Editing an antibody Fv against a DUF1499 domain-containing protein

This site asks a binder to handle both signs of charge within a small area. Along one helix, arginines, a glutamate and an aspartate are mixed in with isoleucines, and a neighbouring strand and the C-terminal helix add more charged and nonpolar groups. Covering the nonpolar surface takes water away from the charges beside it, and those charges then need new partners.

The target is a DUF1499 domain-containing protein from a mine drainage metagenome, possibly a single domain of it, and the binder is an antibody Fv. All structures and binding outcomes here come from computer prediction, not measurement.

Target sequence: MSFLLRWLGLDAPLRDARLRPYRRLDCDGDVAQHLERTRRAMIDILGASITRDEPDLLEGSIGLVDGERIIVRFEAIDGPRTRISIESVRPLGASPRTNSQYVDRLTEELAKA

Starting Fv: VH: QVQLKESGPGLVAPSQSLSITCTVSGFPLTKAYVNWVRQPPGKGLEWLGMIRYNGKTSYNSALKSRLSISKDNSKSQVFLKMNSLHTDDTARYYCAREGFVGLKYWGQGTTLTVSS VL: DIQMTQSPASLSASVGETVTITCRASGNIYKSLAWYQQKQGKSPQLLVYYASDLADGVPSRFSGSGSGTQYSLKINSLQPEDFGSYYCQHFNPTGLTFGGGTKLEIK

This is the structural model for those sequences.
């Protein structure tokens, strides 16, 4: 079983990466603007503790109960626009999922612009 | 319940320094941005600066050389220091908690008069 | 830095009228704008965030609108308690900018 999954690229380590909840937005405005508004949203809306805060990346952890990490990446694209990629990583041993209430909520709030 | 309260000296002479303390309750300073805003008598609101969840600060560029904002997370206190006071610095000084949605929670403000 | 130009500086209106206050930004602010009400002797209170979303407890007679560089606050059916000063405010990565304010006087 593990050999077949590895041959297909579906073994346990790669399985977790392929099952992460993920959303993407292309928003008007530069990276610095969207980084700051996303940081505020992660803190205020999600209640996240920010664990990485870099010029093109934010990472936050959500509550001890869930142990979920939200990872947001920022990429400048044509015009003064920013691509915002939002994904979630759940604790080792948690069931794989294709959705996250935190990813969906953050996406919804950021898309209001 | 979220609350902020400013306390300061009330009256200060020109050229001296201002120190105002914002004491907060109902939220941890490690999960909040706090802003300082002042209002001269009969005039509009002027943003002074902010301190972020991680202690990094930003300041109004016109006042940056005279301002310092710091905090003590364990005491739930944010501090505003302003040097080289002028009579033009006479104003009501507010602290306010910033969130995603704006400055939702404000203190009552404390009045500073700069006079000889 | 983005500059906010708020107009009018003062406005008189009767109870029951509809009024509009405007803010113009010196560049596109992508709806990153809030409106505040300040009654005499009180701290400012958030009315609108993100250009058009009402803060909790704000009456539905208030509405915000706009995009790009032009934004407005509208007060339908003006009430006696609406008299006071109004400020727009923009968030940017390095800080906040307030408009100059509008004093609303009830006739």
């Amino acid at each position: 079983m593990s050999f077949l999954l590895r041959w297909l690229g579906l073994d346990a380590p790669l399985r977790d990466a392929r099952l992460r909840p993920y959303r993407r937005l292309d928003c008007d405005g530069d990276v610095a603007q969207h980084l700051e508004r996303t940081r505020r949203a992660m803190i205020d809306i999600l209640g996240a503790s920010i664990t990485r805060d870099e010029p093109d990346l934010l990472e936050g952890s959500i509550g001890l109960v869930d142990g979920e990490r939200i990872i947001v990446r920022f990429e400048a694209i044509d015009g003064p626009r920013t691509r915002i990629s939002i994904e979630s990583v759940r604790p080792l041993g948690a069931s794989p999922r294709t959705n996250s209430q935190y990813v969906d909520r953050l996406t919804e709030e950021l898309a209001k612009a | 319940q979220v609350q902020l309260k400013e306390s300061g000296p009330g009256l200060v002479a020109p050229s001296q320094s201002l120190s105002i303390t914002c004491t907060v309750s109902g939220f941890p300073l490690t999960k909040a941005y706090v802003n300082w805003v002042r209002q001269p008598p009969g005039k509009g609101l002027e943003w002074l600066g902010m301190i972020r969840y991680n202690g990094k600060t930003s300041y109004n560029s016109a006042l940056k050389s005279r301002l310092s904002i710091s905090k003590d997370n364990s005491k739930s206190q944010v501090f505003l220091k302003m040097n080289s006071l002028h009579t033009d610095d006479t104003a009501r000084y507010y602290c306010a908690r910033e969130g995603f949605v704006g400055l939702k929670y404000w203190g009552q403000g404390t009045t500073l008069t700069v006079s000889s | 830095d983005i500059q906010m130009t708020q107009s009018p500086a003062s406005l008189s209106a009767s109870v029951g009228e509809t009024v509009t206050i405007t803010c113009r930004a010196s560049g596109n602010i992508y709806k990153s704008l809030a409106w505040y009400q300040q009654k005499q002797g009180k701290s400012p209170q958030l009315l609108v965030y993100y250009a058009s979303d009402l803060a909790d407890g704000v009456p539905s007679r208030f509405s915000g609108s706009g995009s790009g560089t032009q934004y407005s606050l509208k007060i339908n059916s003006l009430q006696p308690e609406d008299f006071g000063s109004y400020y727009c405010q923009h968030f940017n990565p390095t800080g906040l900018t307030f408009g100059g304010g509008t004093k609303l006087e009830i006739k």

Binder residues carry H: for the heavy chain or L: for the light chain, and residues without a prefix belong to the target. Numbering is sequential along each chain, with no antibody scheme applied. Each mutant is made from, and compared with, the parent sequence, meaning the best design up to that point.

In the starting model, the heavy chain lies across the charged helix. H:Tyr33 and H:Arg52 meet Glu36, H:Glu98 pairs with Arg40, and H:Arg97 pairs with Asp44. H:Phe100 rests among Arg37, Arg40, Ala41, Asp44, Ile45 and Glu109, while H:Lys31 and H:Tyr53 reach the adjoining loop and strand. From the light chain, L:Tyr30 and L:Pro93 sit around Gln33, and L:Tyr50 lies against Arg37 and the target's C-terminal residues.

Against the parent sequence, the H:A32L mutant loses heavily on predicted affinity. H:Ala32, in CDR-H1, only grazes Ile43, and with leucine there the complex has no reliable modelled arrangement. So slight a contact does not explain the loss. The larger, branched side chain may crowd its own loop and displace H:Lys31 and H:Tyr33 on either side. Alanine stays.

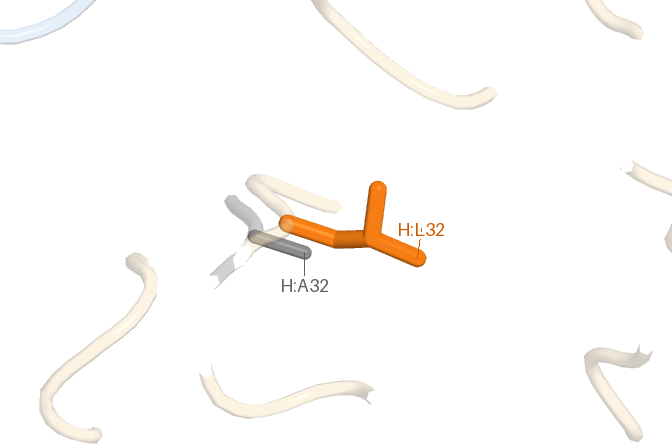
H:A32L is shown with no target residue near enough to draw, in the close-up colours of gray for the old side chain, orange for the new one and blue for target residues. Dashes in these pictures mark polar contacts in a single prediction; the text follows the consensus of the predictions, so the two can differ.

The expected effect of H:Y53K is that binding gets much weaker. In CDR-H2, H:Tyr53 lays its ring against Arg39, Ile43 and Ile50 and hydrogen bonds to target Asp53, bridging helix and strand. The lysine mutant cannot be placed with confidence. Lysine could in principle pair with the aspartate, but it probably covers the isoleucines poorly and brings positive charge close to Arg39. The edit is dropped.

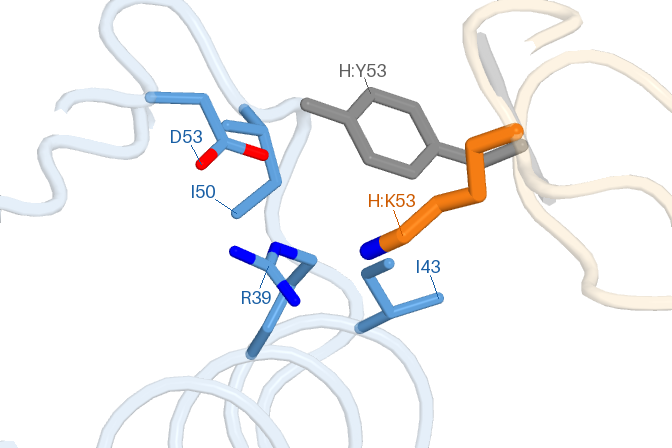
H:Y53K is overlaid on the parent's pose, with target Arg39, Ile43, Ile50 and Asp53.

The H:N54R mutant is predicted to bind the target far less avidly than the parent sequence. H:Asn54, also in CDR-H2, makes only marginal contact with target Asp53. An arginine near that carboxylate might offer a salt bridge, yet no dependable complex emerges. The contacts leave the cause open, and asparagine is retained.

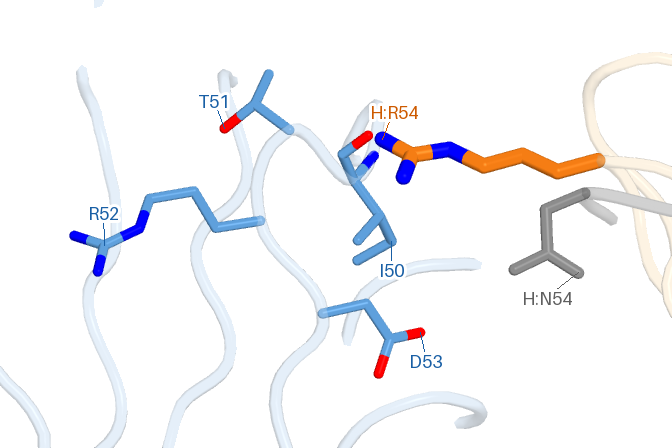
H:N54R is overlaid on the parent's pose, with target Ile50, Thr51, Arg52 and Asp53.

Following H:Y53R, modelled binding to the target is sharply reduced. The tyrosine's contacts with Arg39, Ile43, Ile50 and Asp53 give way to an uncertain binding geometry. Arginine has a flat, hydrogen-bonding head, but it fares as lysine does. Together the two suggest that this partly nonpolar patch beside Arg39 prefers a neutral ring to a flexible cation. Tyrosine stays.

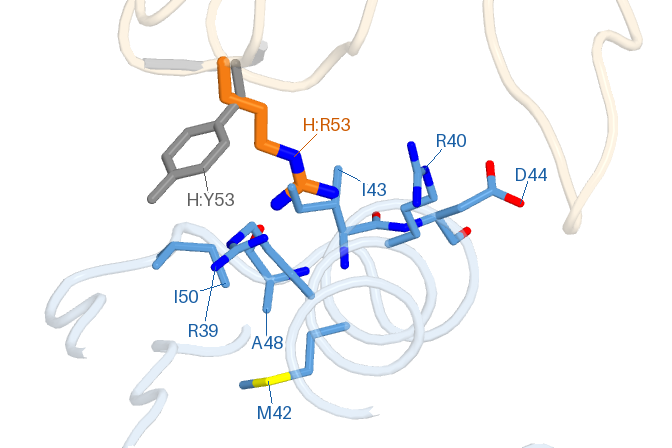
H:Y53R is overlaid on the parent's pose, among target residues including Arg39, Arg40, Ile43, Asp44 and Ile50.

For the H:N54G mutant, the prediction comes to this: it binds the target much worse. Removing the side chain gives up only a glancing contact with target Asp53, yet the Fv no longer finds a convincing position. Since arginine and glycine both do badly, asparagine may matter for the shape of CDR-H2. It often stabilizes turns, although the target contacts cannot confirm that role here. The parent sequence is unchanged.

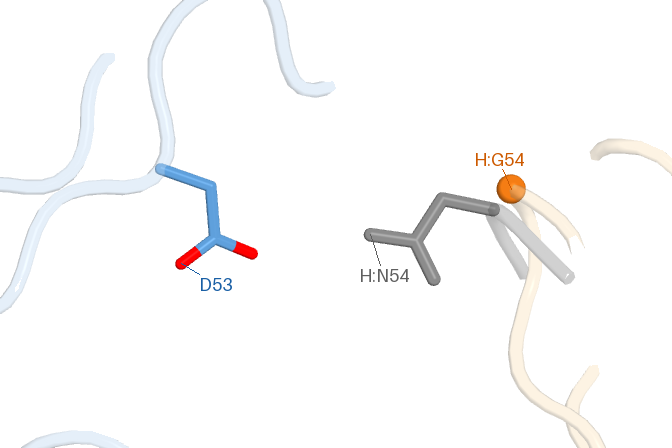
H:N54G is overlaid on the parent's pose, with target Asp53.

Against the parent sequence, the L:Y30R mutant roughly ties on predicted affinity. L:Tyr30, in CDR-L1, lies against Asp28, Gly29 and Gln33, whereas arginine keeps only the contact with Asp28 and forms no salt bridge. Either the lost packing is worth little, or general attraction to the aspartate makes up for it. With no clear gain, the edit is not carried forward.

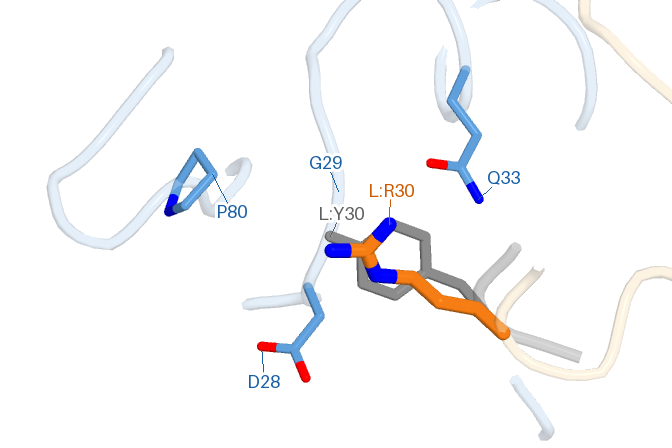
L:Y30R is shown with target Asp28, Gly29, Gln33 and Pro80.

The computed effect of H:K31E is that binding gets far weaker. H:Lys31, in CDR-H1, hydrogen bonds to the backbone of Gly47 and leans on Ser49, while the glutamate mutant has no trustworthy placement. A lysine amine can donate a hydrogen bond to a backbone carbonyl, which a carboxylate would instead repel. That reversal is a plausible cause, and lysine stays.

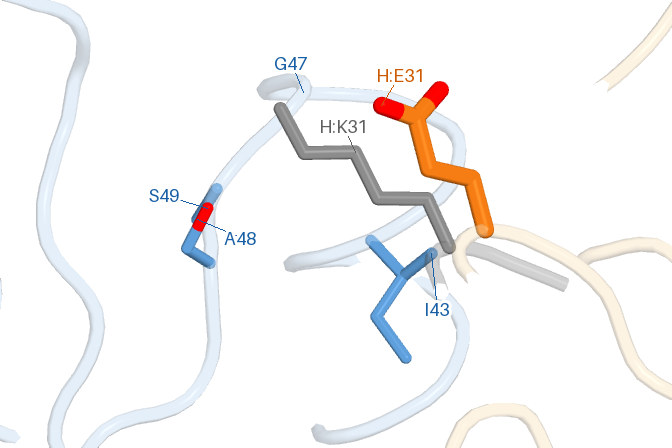
H:K31E is shown with target Ile43, Gly47, Ala48 and Ser49.

The H:E98N mutant is expected to bind much less avidly than the parent sequence. In CDR-H3, H:Glu98 lies against Arg40 and forms a salt bridge with it. With asparagine, the complex is poorly defined. The amide is neutral and shorter, so it probably leaves Arg40 without a countercharge in the middle of the interface. The edit is set aside.

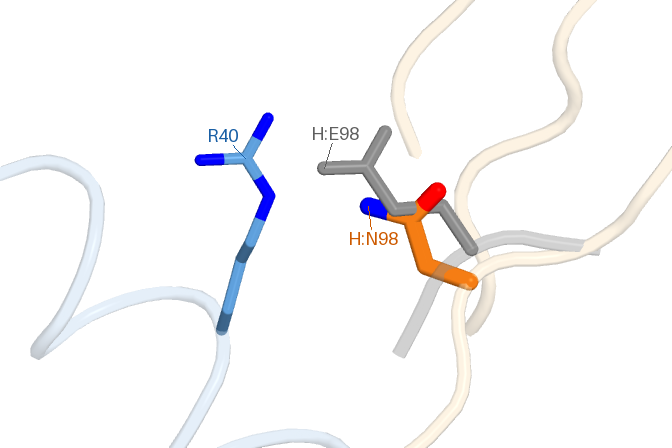
H:E98N is overlaid on the parent's pose, with target Arg40.

Following H:G99D, predicted binding is greatly reduced. H:Gly99 passes lightly by Arg40 and Asp44, and the aspartate mutant yields no credible binding mode. Any attraction to Arg40 may be outweighed by repulsion from Asp44. There may also be no room for a side chain between H:Glu98 and H:Phe100, or CDR-H3 may need glycine's backbone freedom. This mutant cannot separate those explanations. Glycine stays.

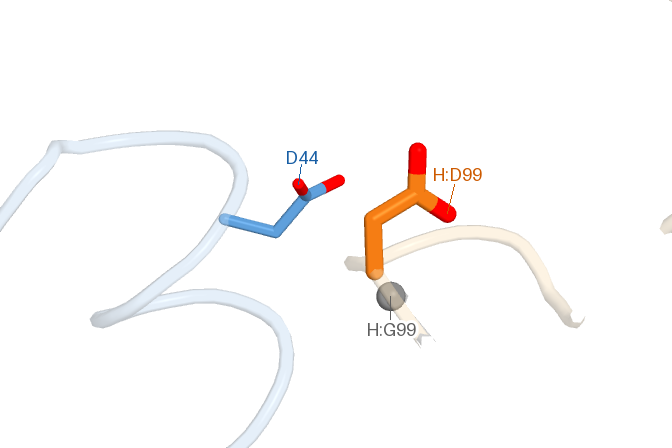
H:G99D is overlaid on the parent's pose, with target Asp44.

For the H:L103M mutant, the upshot is that it binds the target better in the model. Neither leucine nor methionine at this CDR-H3 position keeps a steady contact with the target, and the differences appear elsewhere. H:Lys31 gains packing against Ile43 and L:Pro93 against Glu36, while L:Tyr50 loses its hydrogen bond to Arg37. Methionine is similarly nonpolar but unbranched and more flexible, so it may let the loops settle differently, though the mechanism is unclear. This mutant becomes the parent sequence.

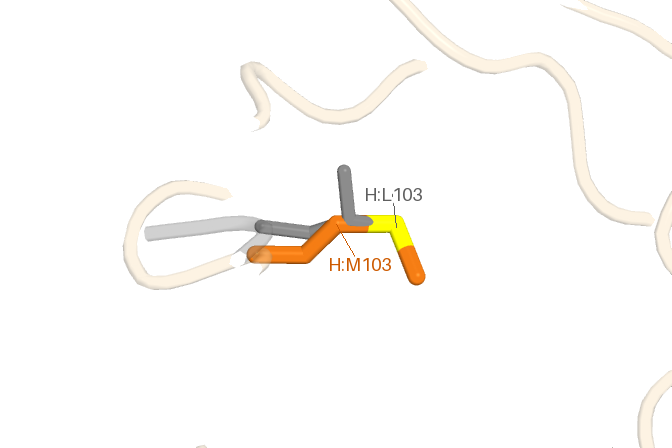
H:L103M is shown with no target residue near enough to draw.

Against the new parent sequence, the H:K31A mutant loses on predicted affinity. Lysine here packs against Ile43 and hydrogen bonds to the Gly47 backbone, whereas alanine only brushes Ile43. Farther off, H:Phe100 loses a contact that it makes with Leu110 in the parent. The drop is milder than the earlier one with glutamate, consistent with alanine removing a useful donor and glutamate also adding an unsuitable charge. Lysine is kept.

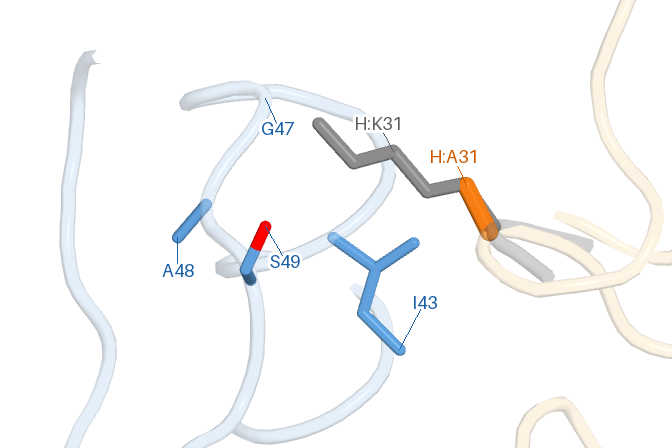
H:K31A is shown with target Ile43, Gly47, Ala48 and Ser49.

The expected effect of H:Y33D is that binding gets much weaker. H:Tyr33, in CDR-H1, hydrogen bonds to Glu36 and lies against both Glu36 and Arg40, which are one helical turn apart. The aspartate mutant cannot be positioned reliably. It gives up the ring's surface and reach, and its charge may repel Glu36 even with Arg40 nearby. The edit is dropped.

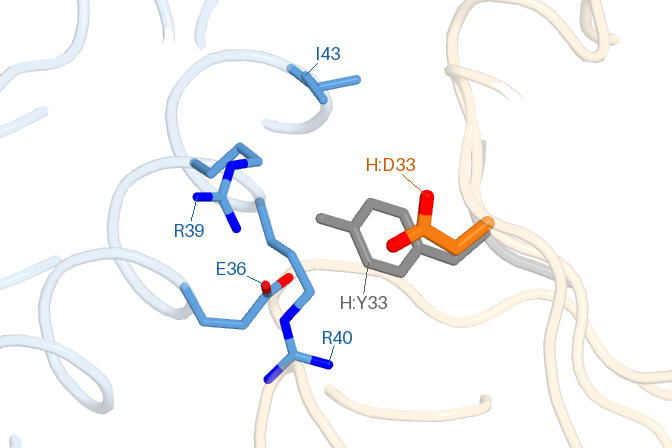
H:Y33D is overlaid on the parent's pose, with target Glu36, Arg39, Arg40 and Ile43.

The H:Y33Q mutant is predicted to bind far less avidly than the parent sequence. Where tyrosine spans Glu36 and Arg40, glutamine produces no well-defined interface. It is neutral and can donate hydrogen bonds, so repulsion alone cannot account for the losses at this position. The missing ring is the likelier common cause, and tyrosine stays.

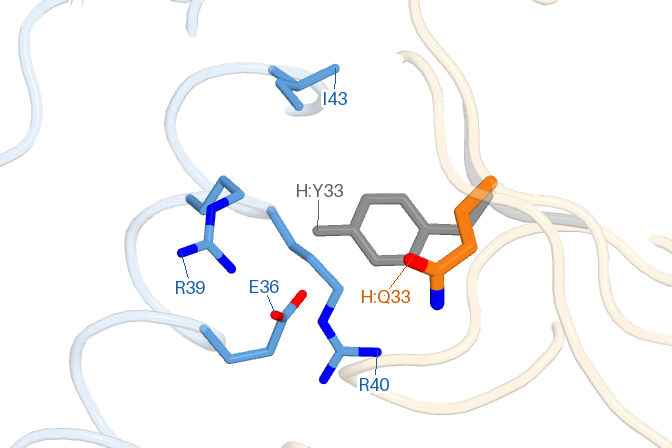
H:Y33Q is superposed on the parent's pose beside target Glu36, Arg39, Arg40 and Ile43.

Following H:E98R, computed binding falls steeply. The edit replaces the salt-bridge partner of Arg40 with a longer side chain of like charge, and the mutant's placement becomes uncertain. Nearby Glu36 apparently offers no rescue. Read alongside H:E98N, this points to a need for negative charge opposite Arg40. Glutamate is retained.

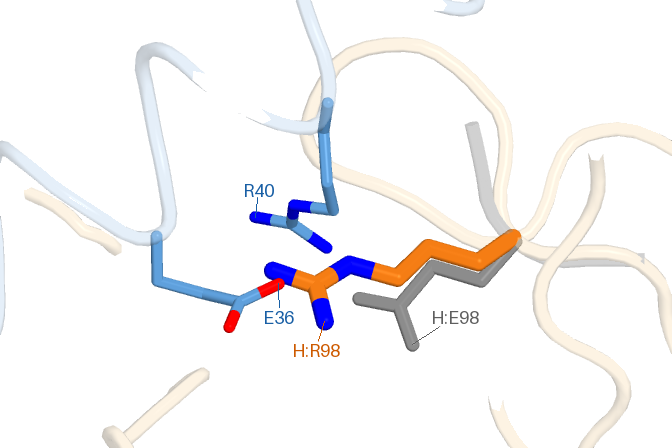
H:E98R is overlaid on the parent's pose, with target Glu36 and Arg40.

For the H:Y33N mutant, the prediction is that it binds the target much worse. No secure arrangement replaces the tyrosine's hydrogen bond to Glu36 or its packing along Glu36 and Arg40. Asparagine carries the same amide as glutamine on a shorter stem, and it presumably has the same difficulty standing in for a broad, rigid ring. The parent sequence stands.

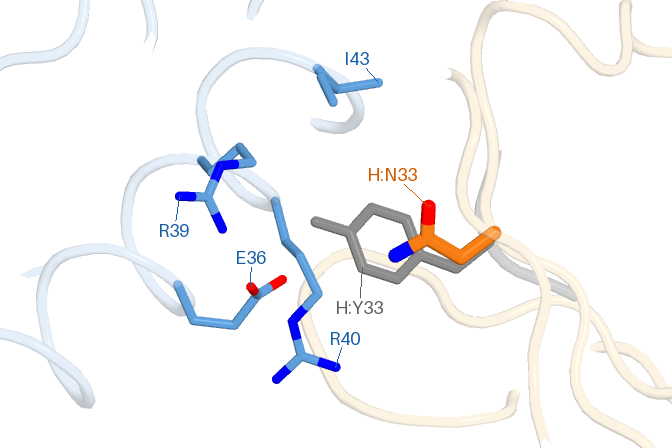
H:Y33N is laid onto the parent's pose, with target Glu36, Arg39, Arg40 and Ile43 drawn.

Against the parent sequence, the L:D53N mutant wins on predicted affinity. L:Asp53, in CDR-L2, scarcely reaches Lys112 near the target's C-terminus, while L:Asn53 hydrogen bonds to that residue's backbone. An aspartate near a lysine looks favourable on paper, but the parent shows no salt bridge between them. Asparagine keeps nearly the same shape and adds a donor suited to a backbone carbonyl, which probably explains the gain. The edit joins H:L103M in the parent sequence.

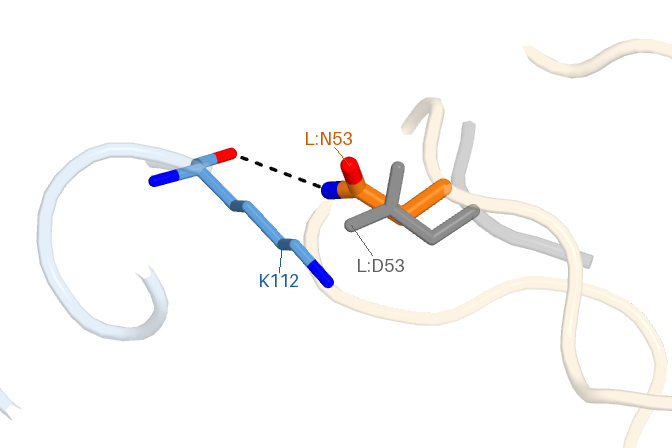
L:D53N is shown with target Lys112.

The modelled effect of H:Y33P is that binding gets far weaker. Proline has neither the hydroxyl to meet Glu36 nor the aromatic face to lie along Arg40, and the mutant gives no dependable complex. It also restricts the backbone and may distort CDR-H1, although the other replacements here suggest that losing tyrosine is enough. The edit is not kept.

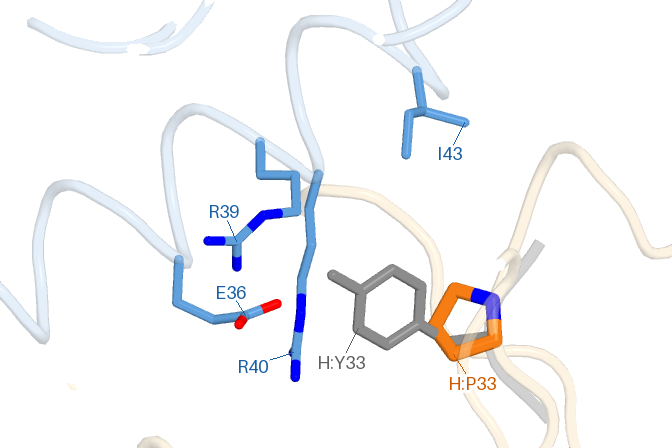
H:Y33P is overlaid on the parent's pose near target Glu36, Arg39, Arg40 and Ile43.

The best design overall is H:L103M + L:D53N. It is predicted to bind far better than the starting Fv, and its interface is modelled with moderate confidence.

Final Fv: VH: QVQLKESGPGLVAPSQSLSITCTVSGFPLTKAYVNWVRQPPGKGLEWLGMIRYNGKTSYNSALKSRLSISKDNSKSQVFLKMNSLHTDDTARYYCAREGFVGMKYWGQGTTLTVSS VL: DIQMTQSPASLSASVGETVTITCRASGNIYKSLAWYQQKQGKSPQLLVYYASNLADGVPSRFSGSGSGTQYSLKINSLQPEDFGSYYCQHFNPTGLTFGGGTKLEIK

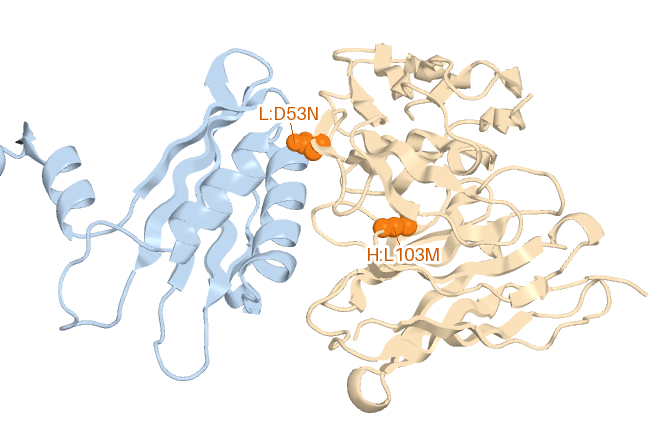
The whole final complex is shown with the target in pale blue, the binder in pale orange and the side chains changed by H:L103M + L:D53N as orange spheres.

The predictions favour a binder that meets the charged helix with aromatic rings and well-placed countercharges. The clearest preferences are for H:Tyr33 across Glu36 and Arg40, an acidic H:Glu98 opposite Arg40, and H:Tyr53 covering Arg39, Ile43 and Ile50 while hydrogen bonding to target Asp53. The final model also pairs H:Arg97 with Asp44 and sets H:Phe100 against Ala41, Asp44, Ile45, Glu109 and Leu110, with L:Tyr50 on Arg37 and L:Pro93 on Ala32 and Glu36. No mutant tests those binder positions, so their importance rests on contacts alone.

Around that core, the predictions favour side chains that can donate hydrogen bonds to the target backbone: the long H:Lys31 at Gly47 and the neutral L:Asn53 at Lys112. They prefer H:Met103 to leucine despite its lack of steady target contact, and they tolerate arginine in place of L:Tyr30. They argue against trading the heavy-chain interface tyrosines for the charged, amide or proline side chains tried, and against removing or reversing the charge at H:Lys31 or H:Glu98. They also favour leaving H:Ala32, H:Asn54 and H:Gly99 alone, because here a residue that hardly contacts the target is not necessarily free to change.